Biochemist: The target is a DUF2442 domain-containing protein from Bacteroidota: MEIEVKKVWFADDHIFIQTVSGEERSHPLKWFPKLLNASIDERESYELSPFGIHWEKLDEDLSFEGFFS

The starting nanobody, numbered sequentially along its chain, is: QWQLVESGGGLVQAGGSLRLSCTASGFIASDFITGWYRQTAGNEREWVAFIRPSGSPVYADSVKGRFTISRDNAKNTVYLQMNSLKPEDTAVYYCAAFSFRTKFRSWGQGTPVTVSS

Predicted structure:
Amino acid sequence: MEIEVKKVWFADDHIFIQTVSGEERSHPLKWFPKLLNASIDERESYELSPFGIHWEKLDEDLSFEGFFS
Amino acid sequence: QWQLVESGGGLVQAGGSLRLSCTASGFIASDFITGWYRQTAGNEREWVAFIRPSGSPVYADSVKGRFTISRDNAKNTVYLQMNSLKPEDTAVYYCAAFSFRTKFRSWGQGTPVTVSS
């Protein structure tokens, strides 16, 4: 499944994605201790692939597909 | 020890072609999403093309129709055929492999590509 994501952001102890179609999905940060315990700069230092969000420094990866299942 | 080793970068004139290679050792590339990012000086890395374990590719809009990703499982190698190269394709190209299920991630050292006008 290919999900085209328009933006990624953090709010309310959640990480959010918004698709180009306008759908919003989120995960609680408490599911991801590496993100929960990271500084704002560390959370914002990620790379996008067509499949998800990658934090090389934090050694964490979240798939876009996982936001919809 | 897990490694990705890129090769095939260099200097080429606009309109030309290059083929990048990325050979995996210590793991089987076809078990992972494998592909390419690129990075220009002072900018974040941007994804270029990836091939799924199934063999199904995905391309960034900027390279679609000009670049082709493929995999040779016998050689444990992923290729990026870059045709109709433009000066804006100038970057260091990084091979990457990852799996969200197993939390695996590996990066290559980068291979520079320069496209002169």

Structural biologist: All structures and binding effects here are computed rather than measured.

Biochemist: The first step is R52Y. The binder's Arg52, in CDR2, rests against Phe51 in a target loop. Is it true that this would leave binding unaffected?

Structural biologist: No, predicted binding drops sharply, and the variant has no reliable placement on the target. An aromatic partner for Phe51 sounds reasonable, but a rigid ring may not fit where flexible arginine does.

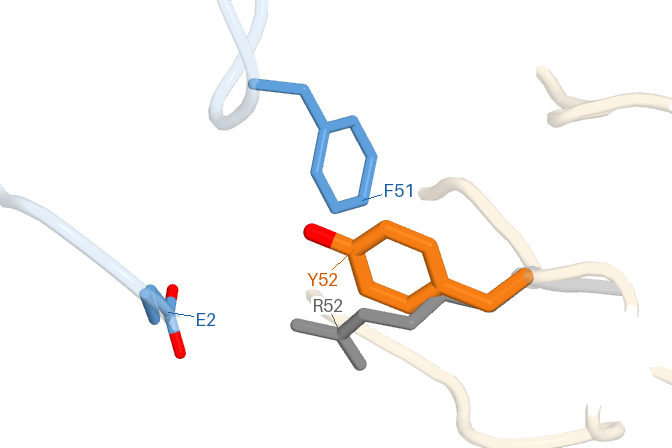
R52Y overlaid on the template's pose, with the old side chain gray, the new one orange, and target Glu2 and Phe51 blue. Each close-up shows one of several predicted models, with close polar atoms joined by dashes; the discussion ignores those that don't recur across predictions.

Biochemist: The binder's Ile33, in CDR1, also touches target Phe51. With I33W, would you call the result a stronger or weaker binder?

Structural biologist: Much weaker, by prediction, than the template, meaning the best design so far. No convincing complex emerges, perhaps because the indole needs more room than this spot offers.

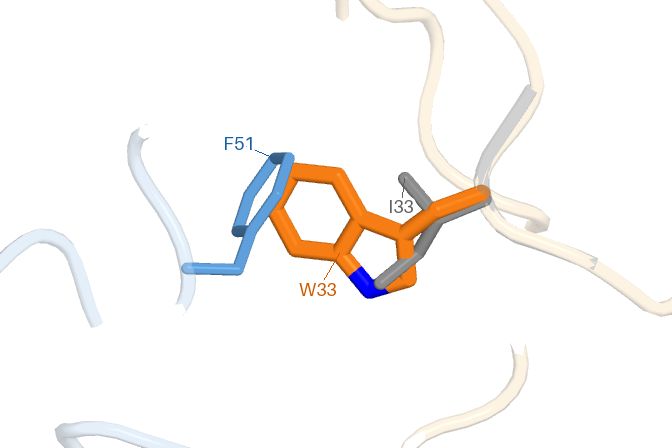
I33W overlaid on the template's pose beside target Phe51.

Biochemist: Val58, in the binder's CDR2, lies against target Pro50 and Phe51. Is V58F expected to increase affinity?

Structural biologist: No, a large decrease is expected, and the binding geometry becomes uncertain. Phenylalanine keeps the hydrophobic character but reaches much farther than valine, so it may crowd the target loop.

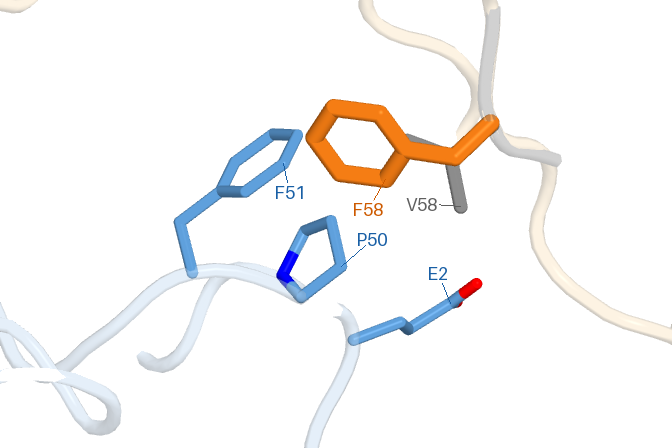
V58F overlaid on the template's pose near target Glu2, Pro50 and Phe51.

Biochemist: In CDR3, the binder's Phe98 contacts target Ser49, Phe51 and His54. Can the F98L variant out-bind the template?

Structural biologist: No, the prediction is about a tie, so Phe98 stays. Leucine only grazes Ser49. The binder's Phe100 also loses target His54, while its Arg105 settles against that histidine, hydrogen-bonds to it and gives up a salt bridge to target Asp59. The gains may offset the losses.

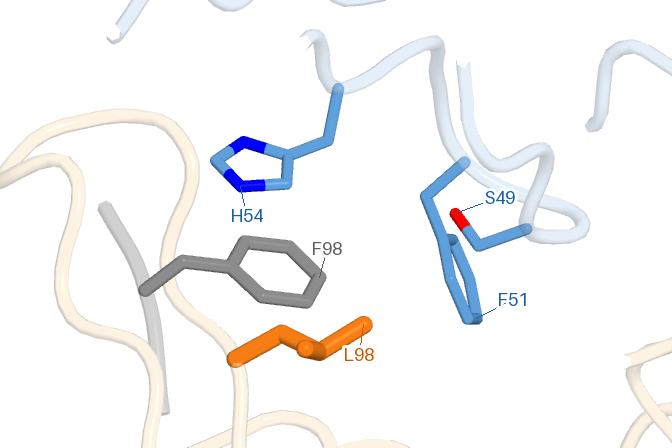
F98L with target Ser49, Phe51 and His54.

Biochemist: The binder's Phe50, in CDR2, sits against target Pro50 and Phe51. Good or bad for binding: F50H?

Structural biologist: Very bad, as modelled, with no dependable docking arrangement. Histidine keeps a ring, but a smaller, more polar one that probably suits these two nonpolar residues less well.

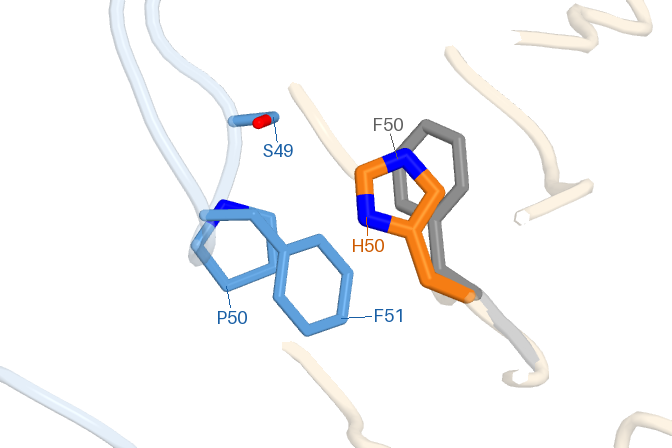
F50H overlaid on the template's pose by target Ser49, Pro50 and Phe51.

Biochemist: R52N/V58Y replaces two binder residues that touch target Phe51, with Val58 also meeting Pro50. Would the pair leave binding unaffected?

Structural biologist: No, computed binding falls steeply, and the new contacts cannot be assigned with confidence. Tyrosine may crowd the loop, as I suspect phenylalanine does, but its effect cannot be separated from the loss of Arg52.

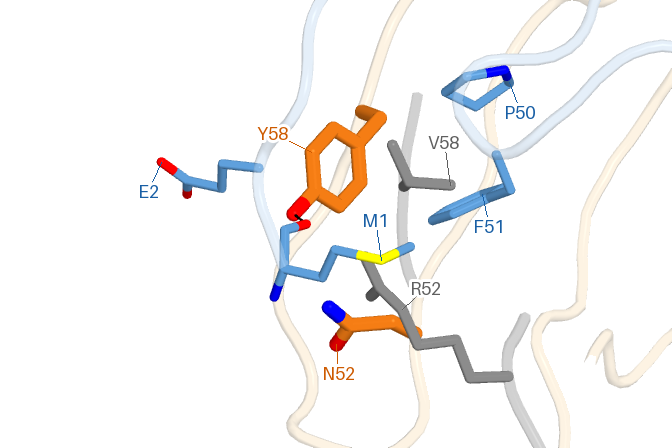
R52N/V58Y with target Met1, Glu2, Pro50 and Phe51.

Biochemist: The binder's Phe100, in CDR3, nestles among target Phe51, Gly52, His54, Asp61, Leu62 and Ser63. Would F100W make a stronger or weaker binder?

Structural biologist: Weaker, in the prediction, and its position on the target is unresolved. With so many neighbours around the phenyl ring, a larger ring system may be hard to accommodate.

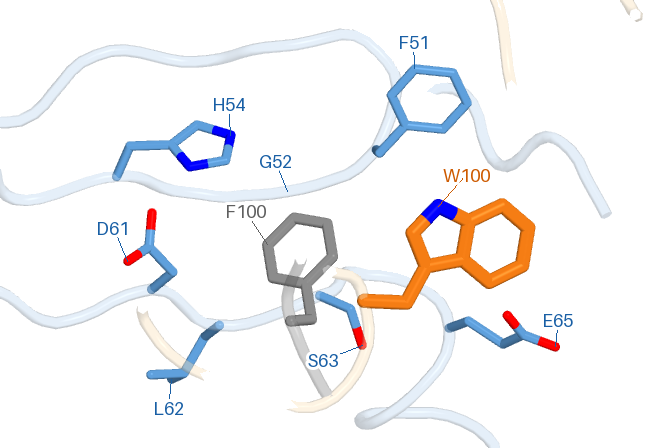
F100W overlaid on the template's pose among target Phe51, Gly52, His54, Asp61, Leu62 and Ser63.

Biochemist: R101L/R105N changes two CDR3 arginines. Arg101 has no persistent target contact, while Arg105 leans on target Asp59 and forms salt bridges with Asp59 and Asp61. Is higher affinity expected?

Structural biologist: Yes, an increase is expected, and this becomes the template. Leu101 likewise makes no lasting contact. Asn105 lies against target Glu56 and hydrogen-bonds to Asp61. The binder's Lys103 gains packing against target Glu60 and a hydrogen bond to the Asp61 backbone, and its Phe50 reaches target Ser49. A shorter side chain may let CDR3 seat better despite the lost salt bridges, though neither substitution can be credited alone.

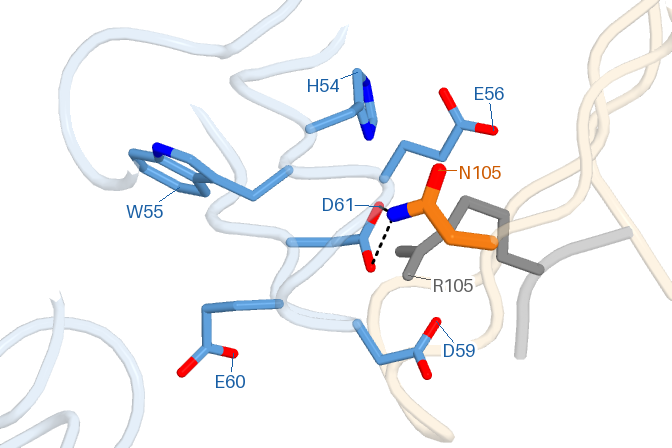
R105N with target His54, Glu56, Asp59, Glu60 and Asp61.

Biochemist: That Lys103 now touches target Glu60 and Asp61, with a salt bridge to the first and a hydrogen bond to the second's backbone. Can K103R out-bind the new template?

Structural biologist: No, it is predicted to fall far short, without a well-defined complex. The charge is unchanged, so the site probably depends on lysine's length or its compact ammonium tip.

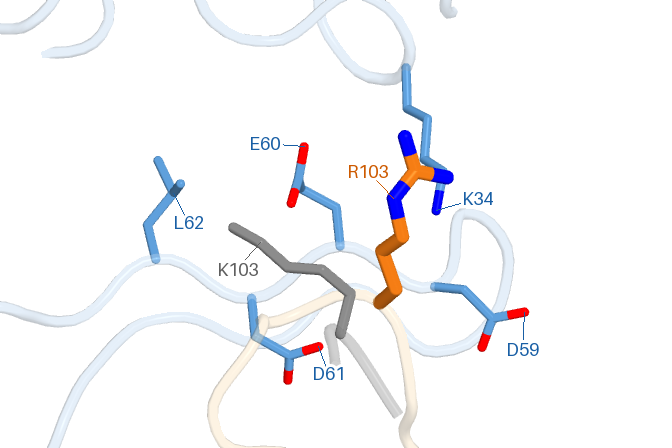
K103R overlaid on the template's pose near target Asp59, Glu60 and Asp61.

Biochemist: R52Y comes up on this template too, where the binder's Arg52 still meets target Phe51. Good or bad for binding?

Structural biologist: Very bad again in the prediction, with no trustworthy orientation. The same result in both backgrounds suggests that the trouble lies with the exchange itself.

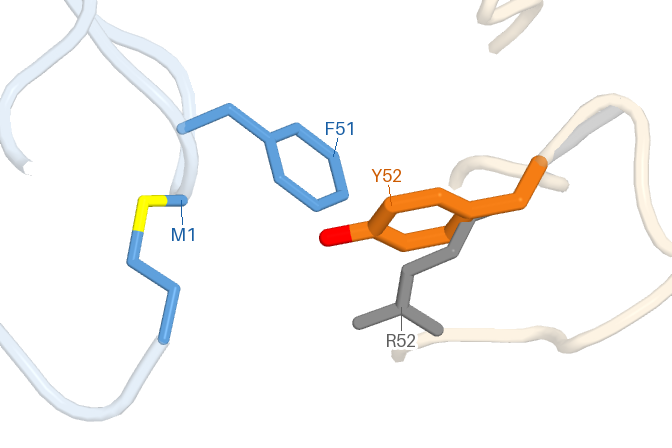
R52Y overlaid on the template's pose near target Met1 and Phe51.

Biochemist: The binder's Phe50 now covers target Ser49, Pro50 and Phe51. Is it true that F50I would leave binding unaffected?

Structural biologist: No, modelled binding drops heavily, and the interface is too uncertain to describe. Histidine keeps a ring and isoleucine keeps hydrophobicity, yet neither suffices, so this position seems to need a broad, flat, nonpolar face.

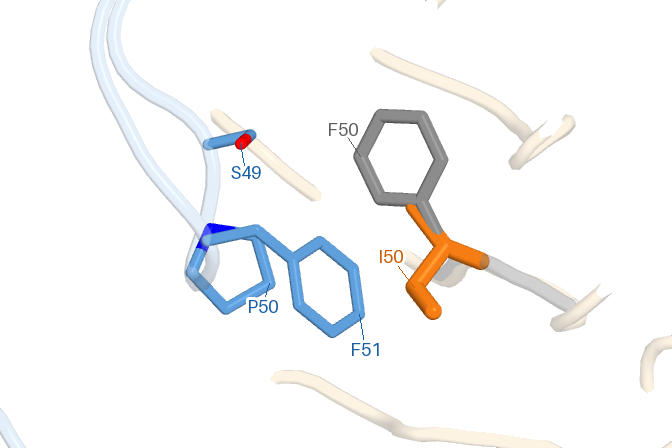
F50I overlaid on the template's pose by target Ser49, Pro50 and Phe51.

Biochemist: F98S/K103R alters the binder's contacts with target Ser49, Phe51 and His54 at position 98, and with Glu60 and Asp61 at 103. Stronger or weaker?

Structural biologist: Far weaker, as computed, with no credible binding mode. K103R alone already causes a large predicted loss, so this step says little about serine at 98.

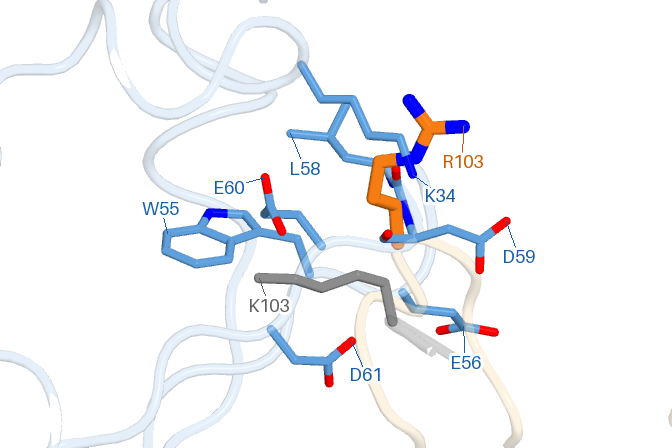
K103R from F98S/K103R, overlaid on the template's pose near target Glu56, Asp59, Glu60 and Asp61.

Biochemist: I33D puts a charge where the binder's Ile33 touches target Phe51. Is it expected to increase affinity?

Structural biologist: Yes, a gain is expected, and Asp33 joins the template. It still lies against Phe51. The only addition is that the binder's own Asp61 comes near target Glu4, a like-charge pairing unlikely to help. The contacts don't explain this improvement.

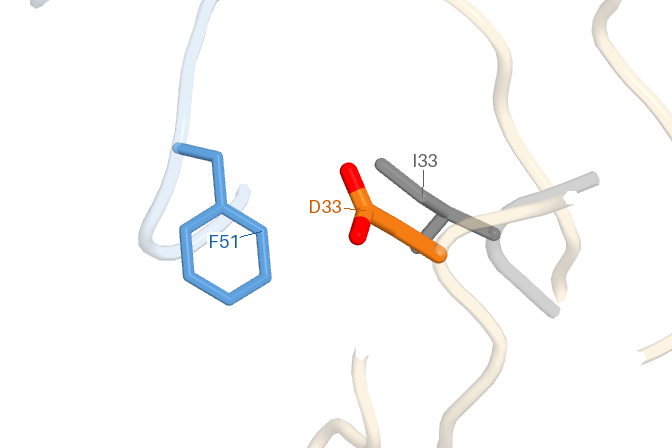
I33D beside target Phe51.

Biochemist: Take the binder's Phe100, still surrounded by target Phe51, Gly52, His54, Asp61, Leu62 and Ser63. Can F100D out-bind the template?

Structural biologist: No, it falls far short in the prediction and cannot be placed reliably. Aspartate removes the ring and would bring negative charge near target Asp61. Together with the tryptophan result, that suggests a site matched to phenylalanine in both size and chemistry.

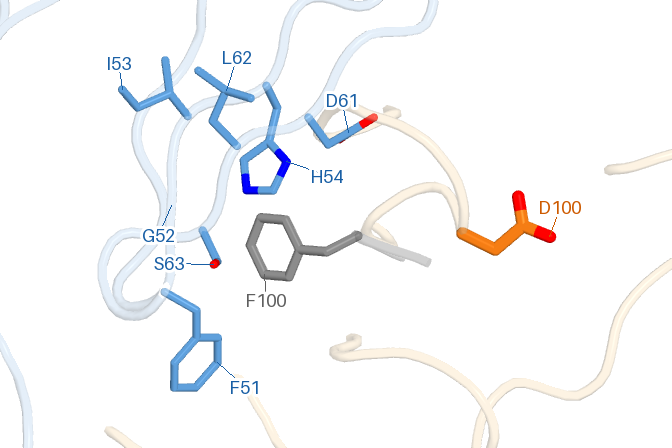
F100D overlaid on the template's pose among target Phe51, Gly52, His54, Asp61, Leu62 and Ser63.

Biochemist: D33L returns a hydrophobic side chain to the spot where the binder's Asp33 meets target Phe51. Good or bad for binding?

Structural biologist: Very bad, as predicted, and no clear interface emerges. Leucine might seem the natural neighbour for a phenyl ring, but hydrophobicity apparently isn't what this position rewards.

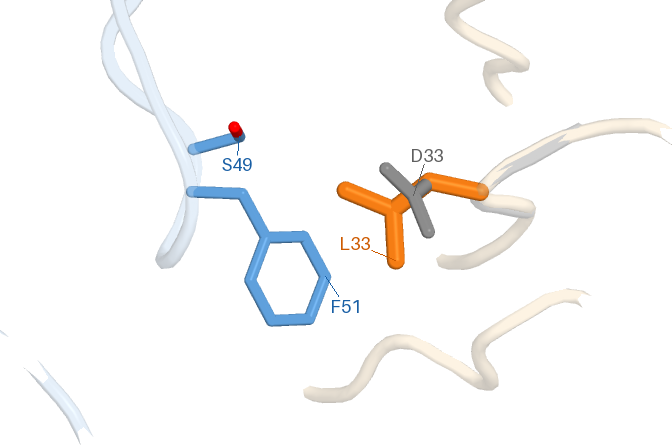
D33L overlaid on the template's pose near target Ser49 and Phe51.

Biochemist: In this template, the binder's Val58 touches target Glu2 as well as Pro50 and Phe51. Would V58I leave binding unaffected?

Structural biologist: No, predicted binding drops. Ile58 keeps Pro50 and Phe51 but loses Glu2. In line with the aromatic substitutions here, even one extra carbon may be awkward to fit against the loop.

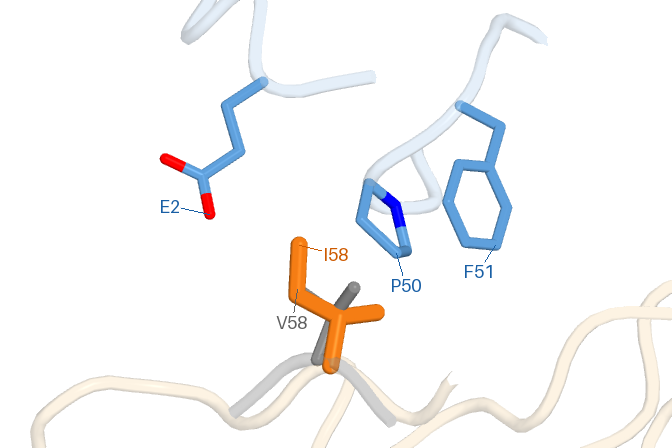
V58I with target Glu2, Pro50 and Phe51.

Biochemist: D33G removes the side chain that the binder's Asp33 lays against target Phe51. Would you call the result stronger or weaker?

Structural biologist: Much weaker, by prediction, with the docking left in doubt. Glycine may cost both the local contact and some of CDR1's rigidity.

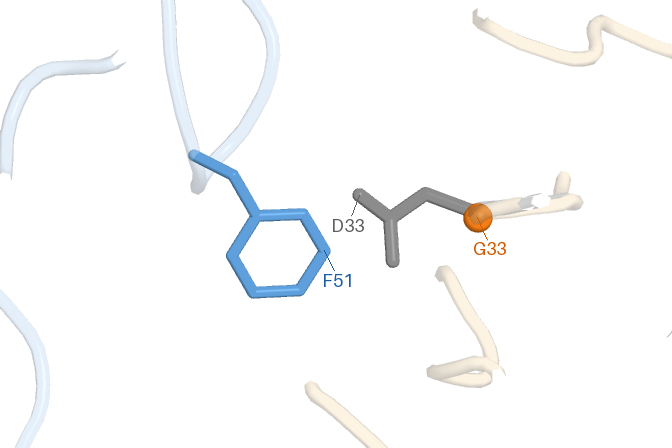
D33G overlaid on the template's pose beside target Phe51.

Biochemist: V58P puts proline where the binder's Val58 contacts target Glu2, Pro50 and Phe51. Is an increase in affinity expected?

Structural biologist: Yes, an increase is expected, and Pro58 is carried forward. Like isoleucine, it keeps Pro50 and Phe51 and loses Glu2, so those contacts cannot explain the opposite outcomes. Proline's compact ring may fit better, or it may steady the CDR2 backbone.

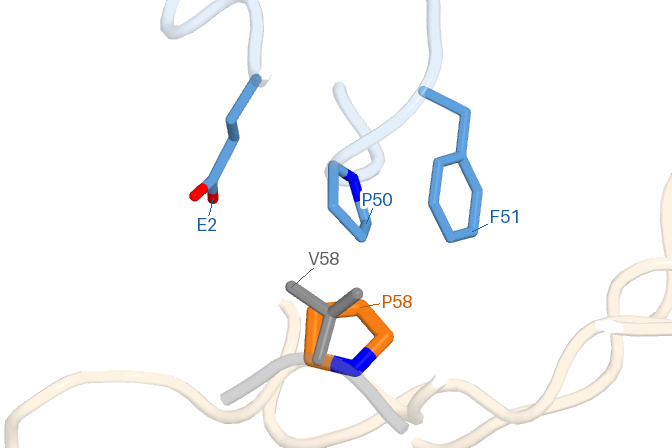
V58P with target Glu2, Pro50 and Phe51.

Biochemist: D33N turns the binder's Asp33, still against target Phe51, into its neutral amide. Can that variant out-bind the template?

Structural biologist: No, its computed binding falls far short, with no assured position on the target. Asparagine is nearly the same size, which suggests that the carboxylate matters, although no charged partner for it is evident on the target.

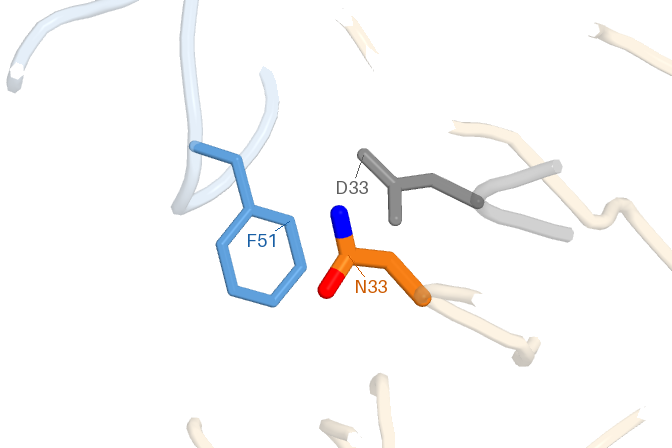
D33N beside target Phe51.

Biochemist: Which design is best overall?

Structural biologist: The one carrying I33D/V58P/R101L/R105N: QWQLVESGGGLVQAGGSLRLSCTASGFIASDFDTGWYRQTAGNEREWVAFIRPSGSPPYADSVKGRFTISRDNAKNTVYLQMNSLKPEDTAVYYCAAFSFLTKFNSWGQGTPVTVSS

It is predicted to bind far better than the starting nanobody, though confidence in its modelled interface is only moderate.

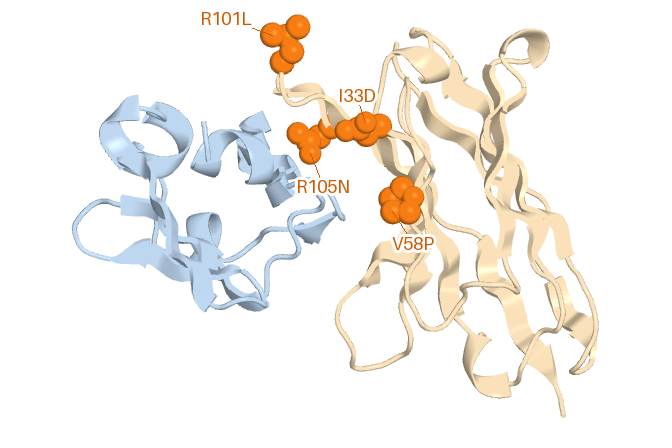
The whole final complex, with the target pale blue, the binder pale orange and the side chains changed by I33D/V58P/R101L/R105N as orange spheres.

Biochemist: So what does this target want from a binder?

Structural biologist: The predictions favor a close fit around the target's Pro50 and Phe51 loop. The binder supplies a nonpolar aromatic ring at 50, compact proline at 58, arginine rather than tyrosine at 52, and aspartate at 33, for reasons the contacts leave open. Its Phe100 covers the adjoining strands, while position 98 accepts phenylalanine or leucine, at least in the starting background.

Along the target's acidic stretch, they favor lysine at 103 to meet Glu60 and the Asp61 backbone, and asparagine at 105, introduced together with Leu101, to meet Glu56 and Asp61. The binder's framework residues Tyr37, Arg45, Trp47 and Trp107 complete the interface against target Glu47 through Pro50 and Glu56, but their preferences are untested.

The predictions argue against extra bulk at 33, 58 or 100, leucine, glycine or asparagine in place of Asp33, histidine or isoleucine at 50, aspartate at 100, and even the conservative change to arginine at 103.